A nanobody against a Telluribacter response regulator

The target was a response regulator from Telluribacter, possibly just one domain of the full protein. The binding site combined a largely nonpolar patch (L50, L81, P82, P85, T86, P107 and Y108 in the sequence) with more polar ground nearby, but first the two chains should be set out.

Target sequence: MLNNVLVIDDDETSIFVTKHRIIKSGFAKNVLSFTYSHQAISYLEQLPSLTDAAPDMIFLDLNMPFMNGWKFLDLFTQHFLPRFPTTTVCILSSLIPSEEVKSTIPPYVIAFINKPLSTPDLEALINHENLESYFRSTSSNLQG

Starting nanobody sequence: EVQLVESGGGLVQAGGSLRLSCVASGITGPLLHTAWYRQPPGNERDWVATILSKLTYSADSVKGRFTVSRDNAKNTLYLQMNSLEPEDTATYYCWDKIYDIWGQGTLVTVSS

Computed backbone of the complex, before any changes:
């Protein structure tokens, strides 16, 4: 189970659905949400480097006013990746980027999911090999 | 308890190569969320590279020259450093997120 997840999305209904499904599925213990990516940036700026309060995953909408998800990724790579080197990102968007665009996305972006976040999407994330350490015993218990 | 121990540091000429090792002991599974850091003399500790289960990525300053890898059978992380430059002179540390532990570091000195 992840400890800390951020949800960055300008749609309050999308945030509510996403947070509810994350908690109910047992994917994460704590979920913080921001309707503006600037607010998420300000939150991250206040955290110490390598803190256990750092996000394990960020669910990131691409289409947001003022500072879109692409700009958020640029800032994350430049200013936060050195301080939170194991944080991963799941893009949660109404449109999946083309394969050409995907090849230019930072490597810590491990998933692209169409909104709304579904139970099968969360099951795929729980079984994601780069999240294995958070769910290490789950593969032997899948029959249950 | 859980410990990380780095090794493989030393003196090397510019353009040379070194391979650093980080050996984990007292763990109950493979290291799946780890990073390499370095601290140049008189400077702050800088992020070098991250290794997850299958995913690796590194700082722009070392991209294409440094490669991270893992041998789960030996509970060992590697940092292969090629085309070394004097600016790579630092004490190199490994860090694990899950156990929240650091190694004691290994010194790399790159002479011009």
């Amino acid at each position: 189970m992840l400890n800390n997840v951020l949800v960055i999305d300008d749609d309050e209904t999308s945030i509510f659905v996403t947070k509810h499904r994350i908690i109910k599925s047992g994917f994460a213990k704590n979920v913080l949400s921001f309707t503006y990516s600037h607010q998420a940036i300000s939150y991250l700026e206040q955290l110490p480097s390598l803190t256990d309060a750092a996000p394990d995953m960020i669910f990131l909408d691409l289409n947001m006013p003022f500072m879109n998800g692409w700009k958020f990724l640029d800032l994350f790579t430049q200013h936060f990746l050195p301080r939170f080197p194991t944080t991963t990102v799941c893009i949660l968007s109404s449109l999946i980027p083309s394969e050409e665009v995907k090849s230019t996305i930072p490597p810590y972006v491990i998933a692209f999911i169409n909104k709304p976040l579904s139970t099968p999407d969360l099951e795929a994330l729980i079984n994601h090999e780069n999240l294995e350490s958070y769910f290490r015993s789950t593969s032997s218990n899948l029959q249950g | 308890e859980v410990q990380l121990v780095e090794s493989g540091g030393g003196l090397v000429q510019a353009g040379g190569s070194l391979r650093l090792s980080c050996v984990a002991s007292g763990i109950t599974g493979p290291l799946l969320h780890t990073a390499w850091y370095r601290q140049p003399p008189g400077n702050e500790r800088d992020w070098v590279a991250t290794i997850l289960s299958k995913l690796t990525y590194s700082a722009d300053s070392v991209k294409g020259r440094f490669t991270v890898s893992r041998d789960n059978a030996k509970n060992t992380l590697y940092l292969q450093m090629n085309s070394l430059e004097p600016e790579d002179t630092a004490t190199y540390y490994c860090w694990d997120k899950i156990y929240d532990i650091w190694g004691q570091g290994t010194l790399v000195t790159v002479s011009s």

Numbering runs sequentially along each chain rather than following an antibody scheme. All structures and outcomes here came from a predictive model, and real binding may differ.

At the start, the binder's framework residues Y37, W47 and W102 lay on the nonpolar patch. CDR1 and CDR2 reached the target's polar stretch from E129 to Y134, while K97 in CDR3 formed a salt bridge with the target's D56. Each design was compared with the parent sequence, meaning the best one up to that point.

1. Y99M left predicted affinity about level. Neither tyrosine nor methionine at this CDR3 position made lasting contact with the target, which probably explains the indifference. The edit was not kept.

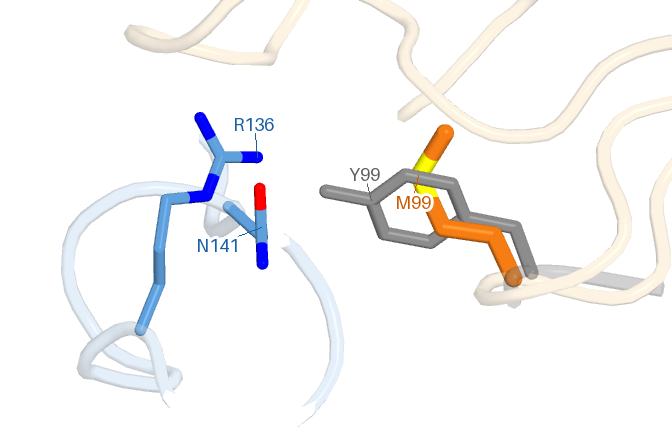
Y99M near the target's R136 and N141, with the old side chain gray, the new one orange and target residues blue. Here and below, any dashes link polar atoms that lie close in one sampled model; some don't hold up in repeat predictions, and the text doesn't count them.

2. With T28L, L32N, K54Q and Y57Q, predicted affinity fell steeply, and the binder could not be placed reliably. In the parent sequence, CDR1's T28 had no stable contact, but L32 rested on the target's E132 and S133. In CDR2, K54 lay against the target's E129, and Y57 covered its L81, P107 and Y108. Trading large or nonpolar side chains for amides may have cost packing, though no single edit could be blamed. All were discarded.

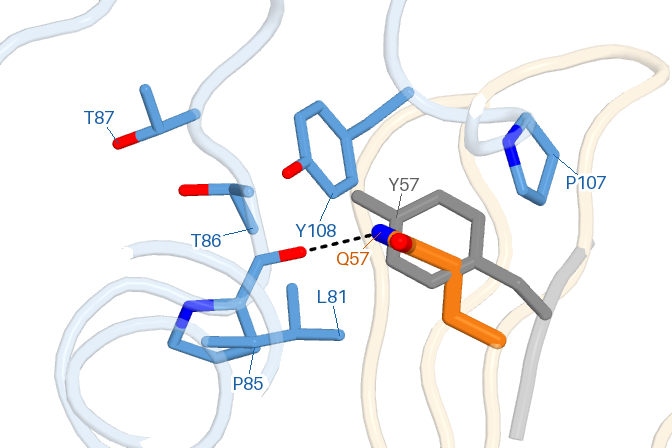
Y57Q with the target's L81, P85, T86, P107 and Y108.

3. L52N outperformed the parent sequence in silico. This CDR2 leucine had leaned on the target's T86 and N130. Asparagine still touched T86 and added a hydrogen bond to its backbone, suggesting that a polar group of similar size suited the spot. The edit was carried forward.

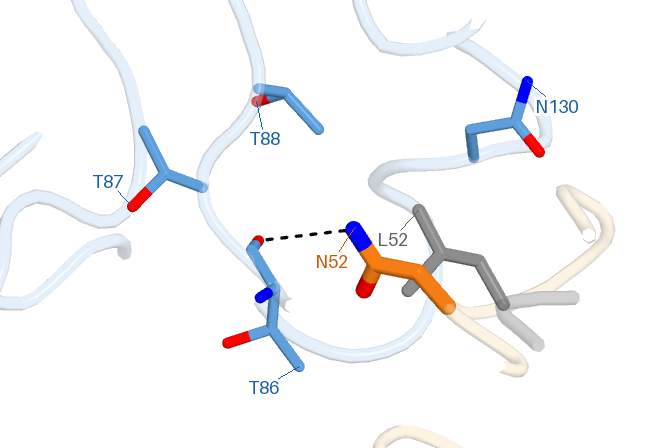
L52N with the target's T86, T87, T88 and N130.

4. A35L with K97G underperformed badly in silico, leaving no trustworthy pose. The binder's A35, in CDR1, had sat against the target's P85, where leucine may have been too bulky. Glycine at 97 could not supply lysine's salt bridge to the target's D56 or its hydrogen bond to Y134. Either edit might have been responsible, and neither was kept.

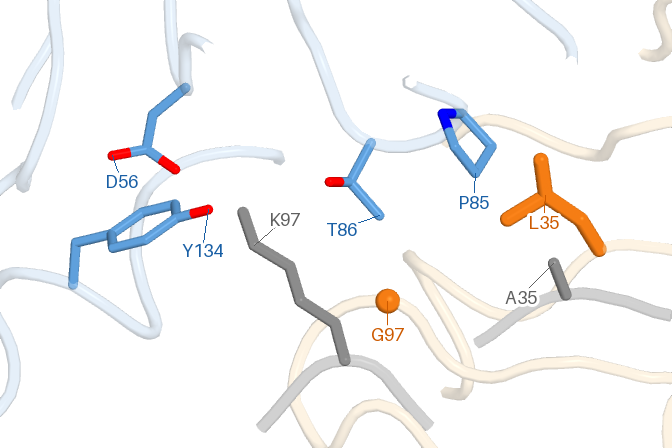
K97G and A35L with the target's D56, P85, T86 and Y134.

5. N52S caused a large fall in predicted affinity. Serine only grazed the target's T86 and N130, and neighboring S53 lost its hydrogen bond to the backbone of the target's E129. Position 52 apparently needed both reach and polarity: leucine offered the first, serine the second and asparagine both. N52 stayed.

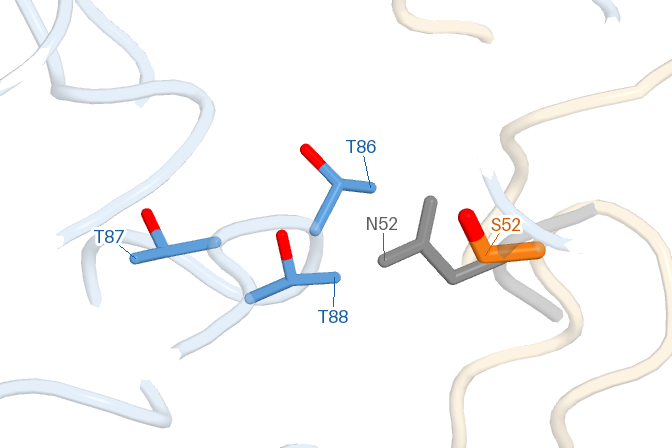
N52S with the target's T86, T87 and T88.

6. The combination G29S, T50P, S53Y and L55I underperformed by a wide margin in silico, and its placement was uncertain. CDR1's G29 had scarcely met the target. In CDR2, T50 had touched the target's P85, S53 had bonded to the backbone of E129, and L55 had rested on I110 and N130. Proline, a large ring and a beta-branched side chain could each have distorted this loop. The set was dropped.

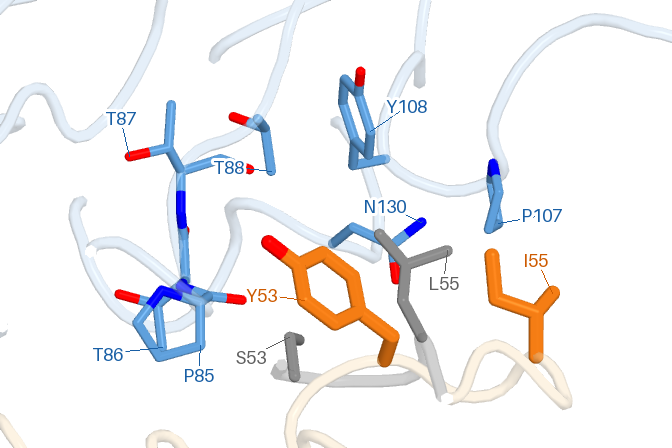
S53Y and L55I, laid onto the earlier design's pose, with target residues including P85, T88, P107 and N130.

7. When H33R and D100L were made together, predicted affinity rose. In CDR1, arginine kept histidine's hydrogen bond to the target's S133 and its contact with Y134, and also reached T86. In CDR3, aspartate had made no stable contact, whereas leucine settled against the target's D52. Added packing and removal of a negative charge near that acid may both have helped. The pair entered the parent sequence.

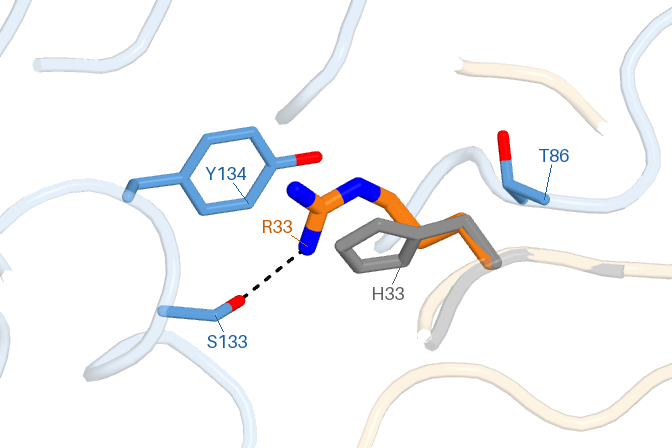
H33R with the target's T86, S133 and Y134.

8. K54Y and L55F sent predicted affinity sharply down, with no dependable pose. Both CDR2 residues had hydrogen-bonded through their backbones to the target's N130, while their neighbors on the target included E129 and P107, respectively. Two adjacent aromatic rings may have crowded the loop out of position. Neither was retained.

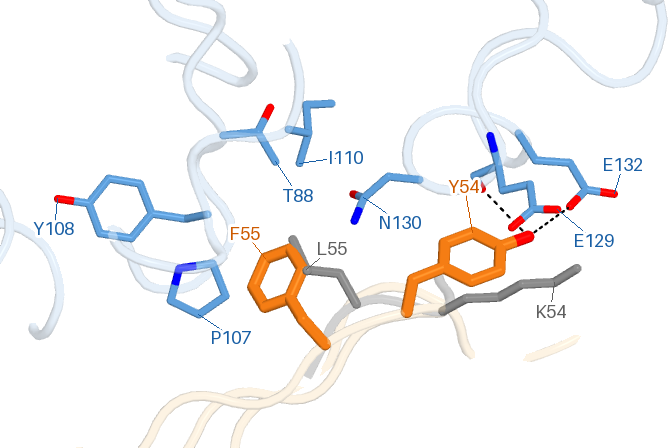
L55F and K54Y with target residues including P107, I110, E129 and N130.

9. R33H plus K54A underperformed in silico. Histidine kept the contacts with the target's S133 and Y134 but no longer reached T86. The binder's new A54 preserved lysine's contacts with the target's E129 and N130. Losing arginine's reach was a plausible cause, but so was removing positive charges from beside an acidic surface. The parent sequence stood.

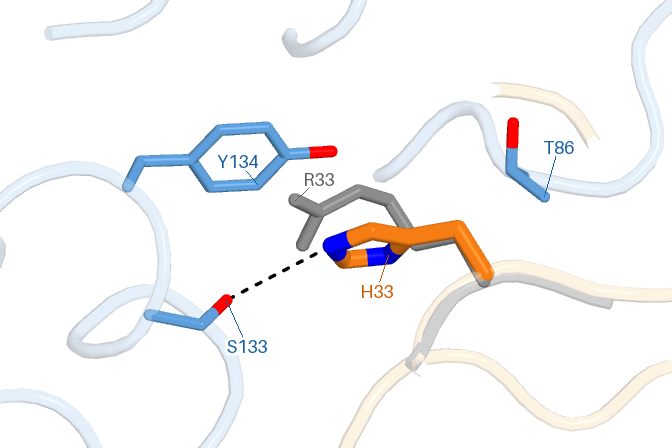
R33H with the target's T86, S133 and Y134.

10. For K97L with I98F, predicted affinity fell a long way and the complex could not be modelled with confidence. In this parent sequence, K97 only brushed the target's T51, D52, D56 and T86, and I98 had no stable contact, so lost contacts explained little. A more hydrophobic CDR3 may have suited the nearby acids poorly. Both edits were rejected.

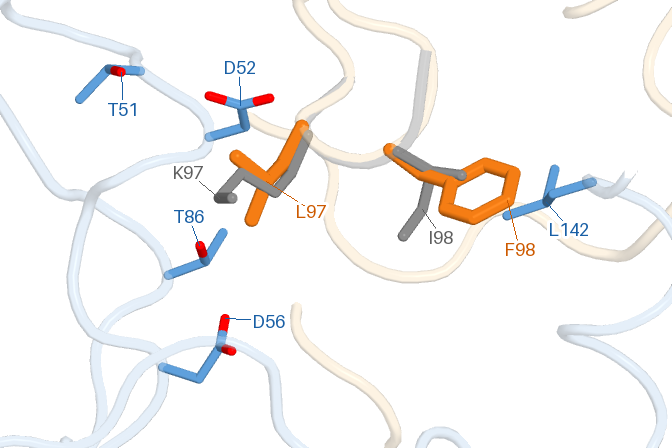
K97L and I98F, laid onto the earlier design's pose, with target residues including T51, D52, D56 and T86.

11. R33Y and L100E together underperformed heavily in silico. Like histidine, tyrosine at 33 held the target's S133 and Y134 but missed T86. Glutamate at 100 put a negative charge close to the target's D52, probably causing repulsion where leucine had packed. A new salt bridge from the binder's K54 to the target's E132 evidently did not compensate, and the edits were dropped.

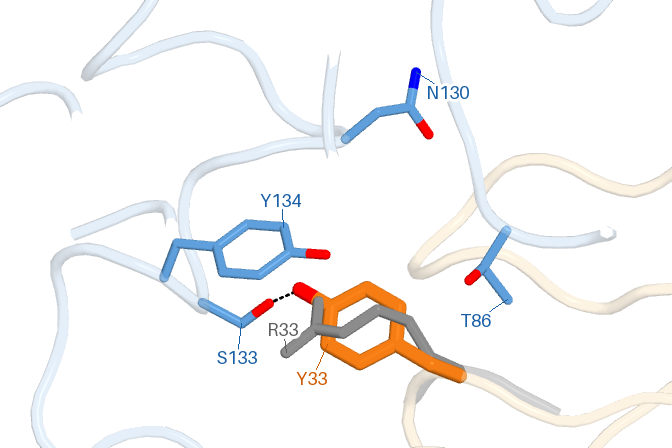
R33Y with the target's T86, N130, S133 and Y134.

12. S53N performed much like the parent sequence in silico. Asparagine kept serine's bonds to the target's N130 and S133 and added one to the S133 backbone. Meanwhile, the binder's R33 gained a bond to the target's Y134 but lost touch with T86. Extra hydrogen bonds thus brought no clear benefit, and the parent sequence was unchanged.

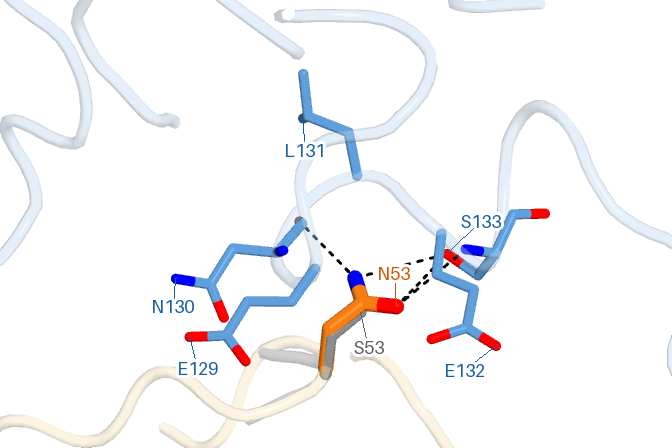
S53N with the target's E129 through S133.

13. After R33L and T50V, predicted affinity fell. Leucine still lay on the target's T86 and Y134 but could not bond to S133. Valine touched the target's P85 but lacked the hydroxyl with which threonine could bond to its backbone. The binder's Y37 and N52 also lost bonds to the target's backbone. Packing alone seemed a poor substitute for these polar contacts, and neither edit was kept.

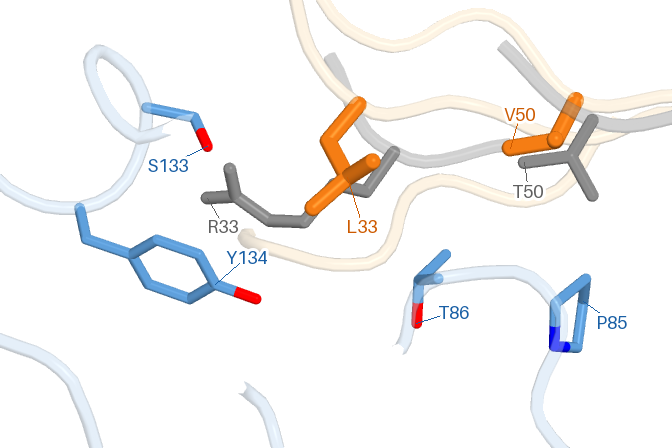
R33L and T50V with the target's P85, T86, S133 and Y134.

14. L32H, S53N, Y57I and I98D jointly outperformed the parent sequence in silico. Histidine rested on the target's S133, which leucine had only skimmed, and N53 again bonded to that residue's backbone. Isoleucine at 57 kept the target's P107 and Y108 but gave up L81 and the bond to P85, while the binder's W47 gained contact with P85. Position 98 remained out of steady contact. Since S53N alone had been neutral, the gain presumably involved the other edits or their combination. All were carried forward.

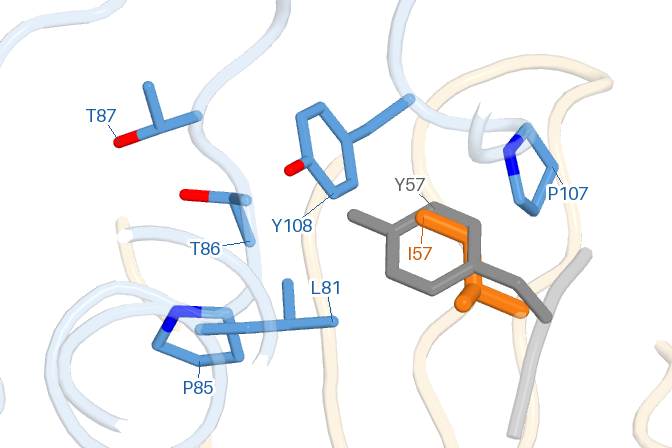
Y57I with the target's L81, P85, T86, P107 and Y108.

15. K97Y underperformed in silico. Lysine's salt bridge to the target's D56 gave way to tyrosine packing on T86, and the pose shifted. The binder's R33 took over D56 but abandoned the target's T86 and S133. As this was a single edit, it suggested that lysine helped hold the binder in position. K97 stayed.

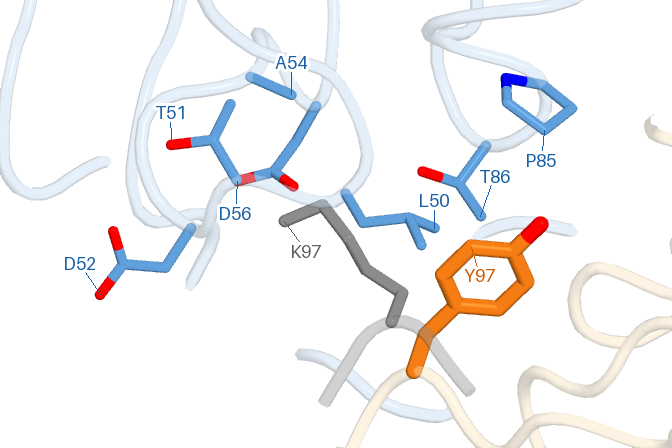
K97Y with target residues including D52, D56, P85 and T86.

Design 14 was the best overall, with a confidently modelled interface and predicted affinity far above that of the starting nanobody. It carried L32H, H33R, L52N, S53N, Y57I, I98D and D100L.

Final sequence: EVQLVESGGGLVQAGGSLRLSCVASGITGPLHRTAWYRQPPGNERDWVATINNKLTISADSVKGRFTVSRDNAKNTLYLQMNSLEPEDTATYYCWDKDYLIWGQGTLVTVSS

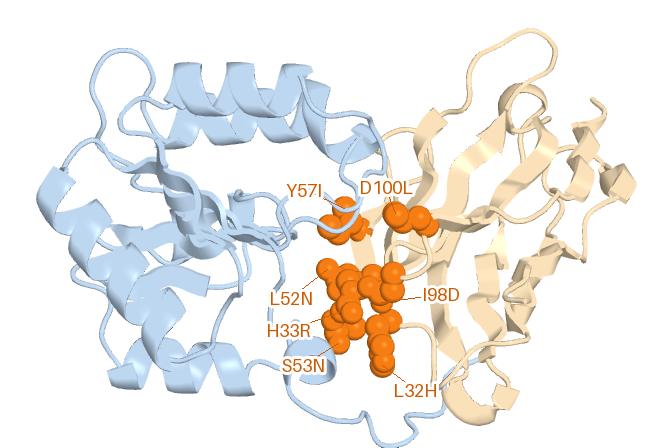
The final complex, with the target pale blue, the binder pale orange and side chains that differ from the start as orange spheres.

The predictions favored a binder that covered the target's L50, L81, P82 and P85 with aromatic Y37, W47, W95 and W102, although these were never varied. Small A35 sat beside them, and a nonpolar side chain at 57 covered the target's P107 and Y108. Polar side chains secured the target's backbone, T50 at P85 and especially N52 at T86, while serine or asparagine at 53 and the backbone of 54 and 55 engaged the target's N130. Long, polar R33 spanned the target's T86, S133 and Y134. Facing the target's acids, the favored residues were lysine at 97, near D56, and uncharged leucine at 100, near D52.

The clearest things to avoid, by these predictions, were shortening N52 and replacing K97. Evidence from combined edits also argued against an acid at 100, loss of hydrogen bonding at 33 and 50, and extra bulk at 35 or 53 to 55.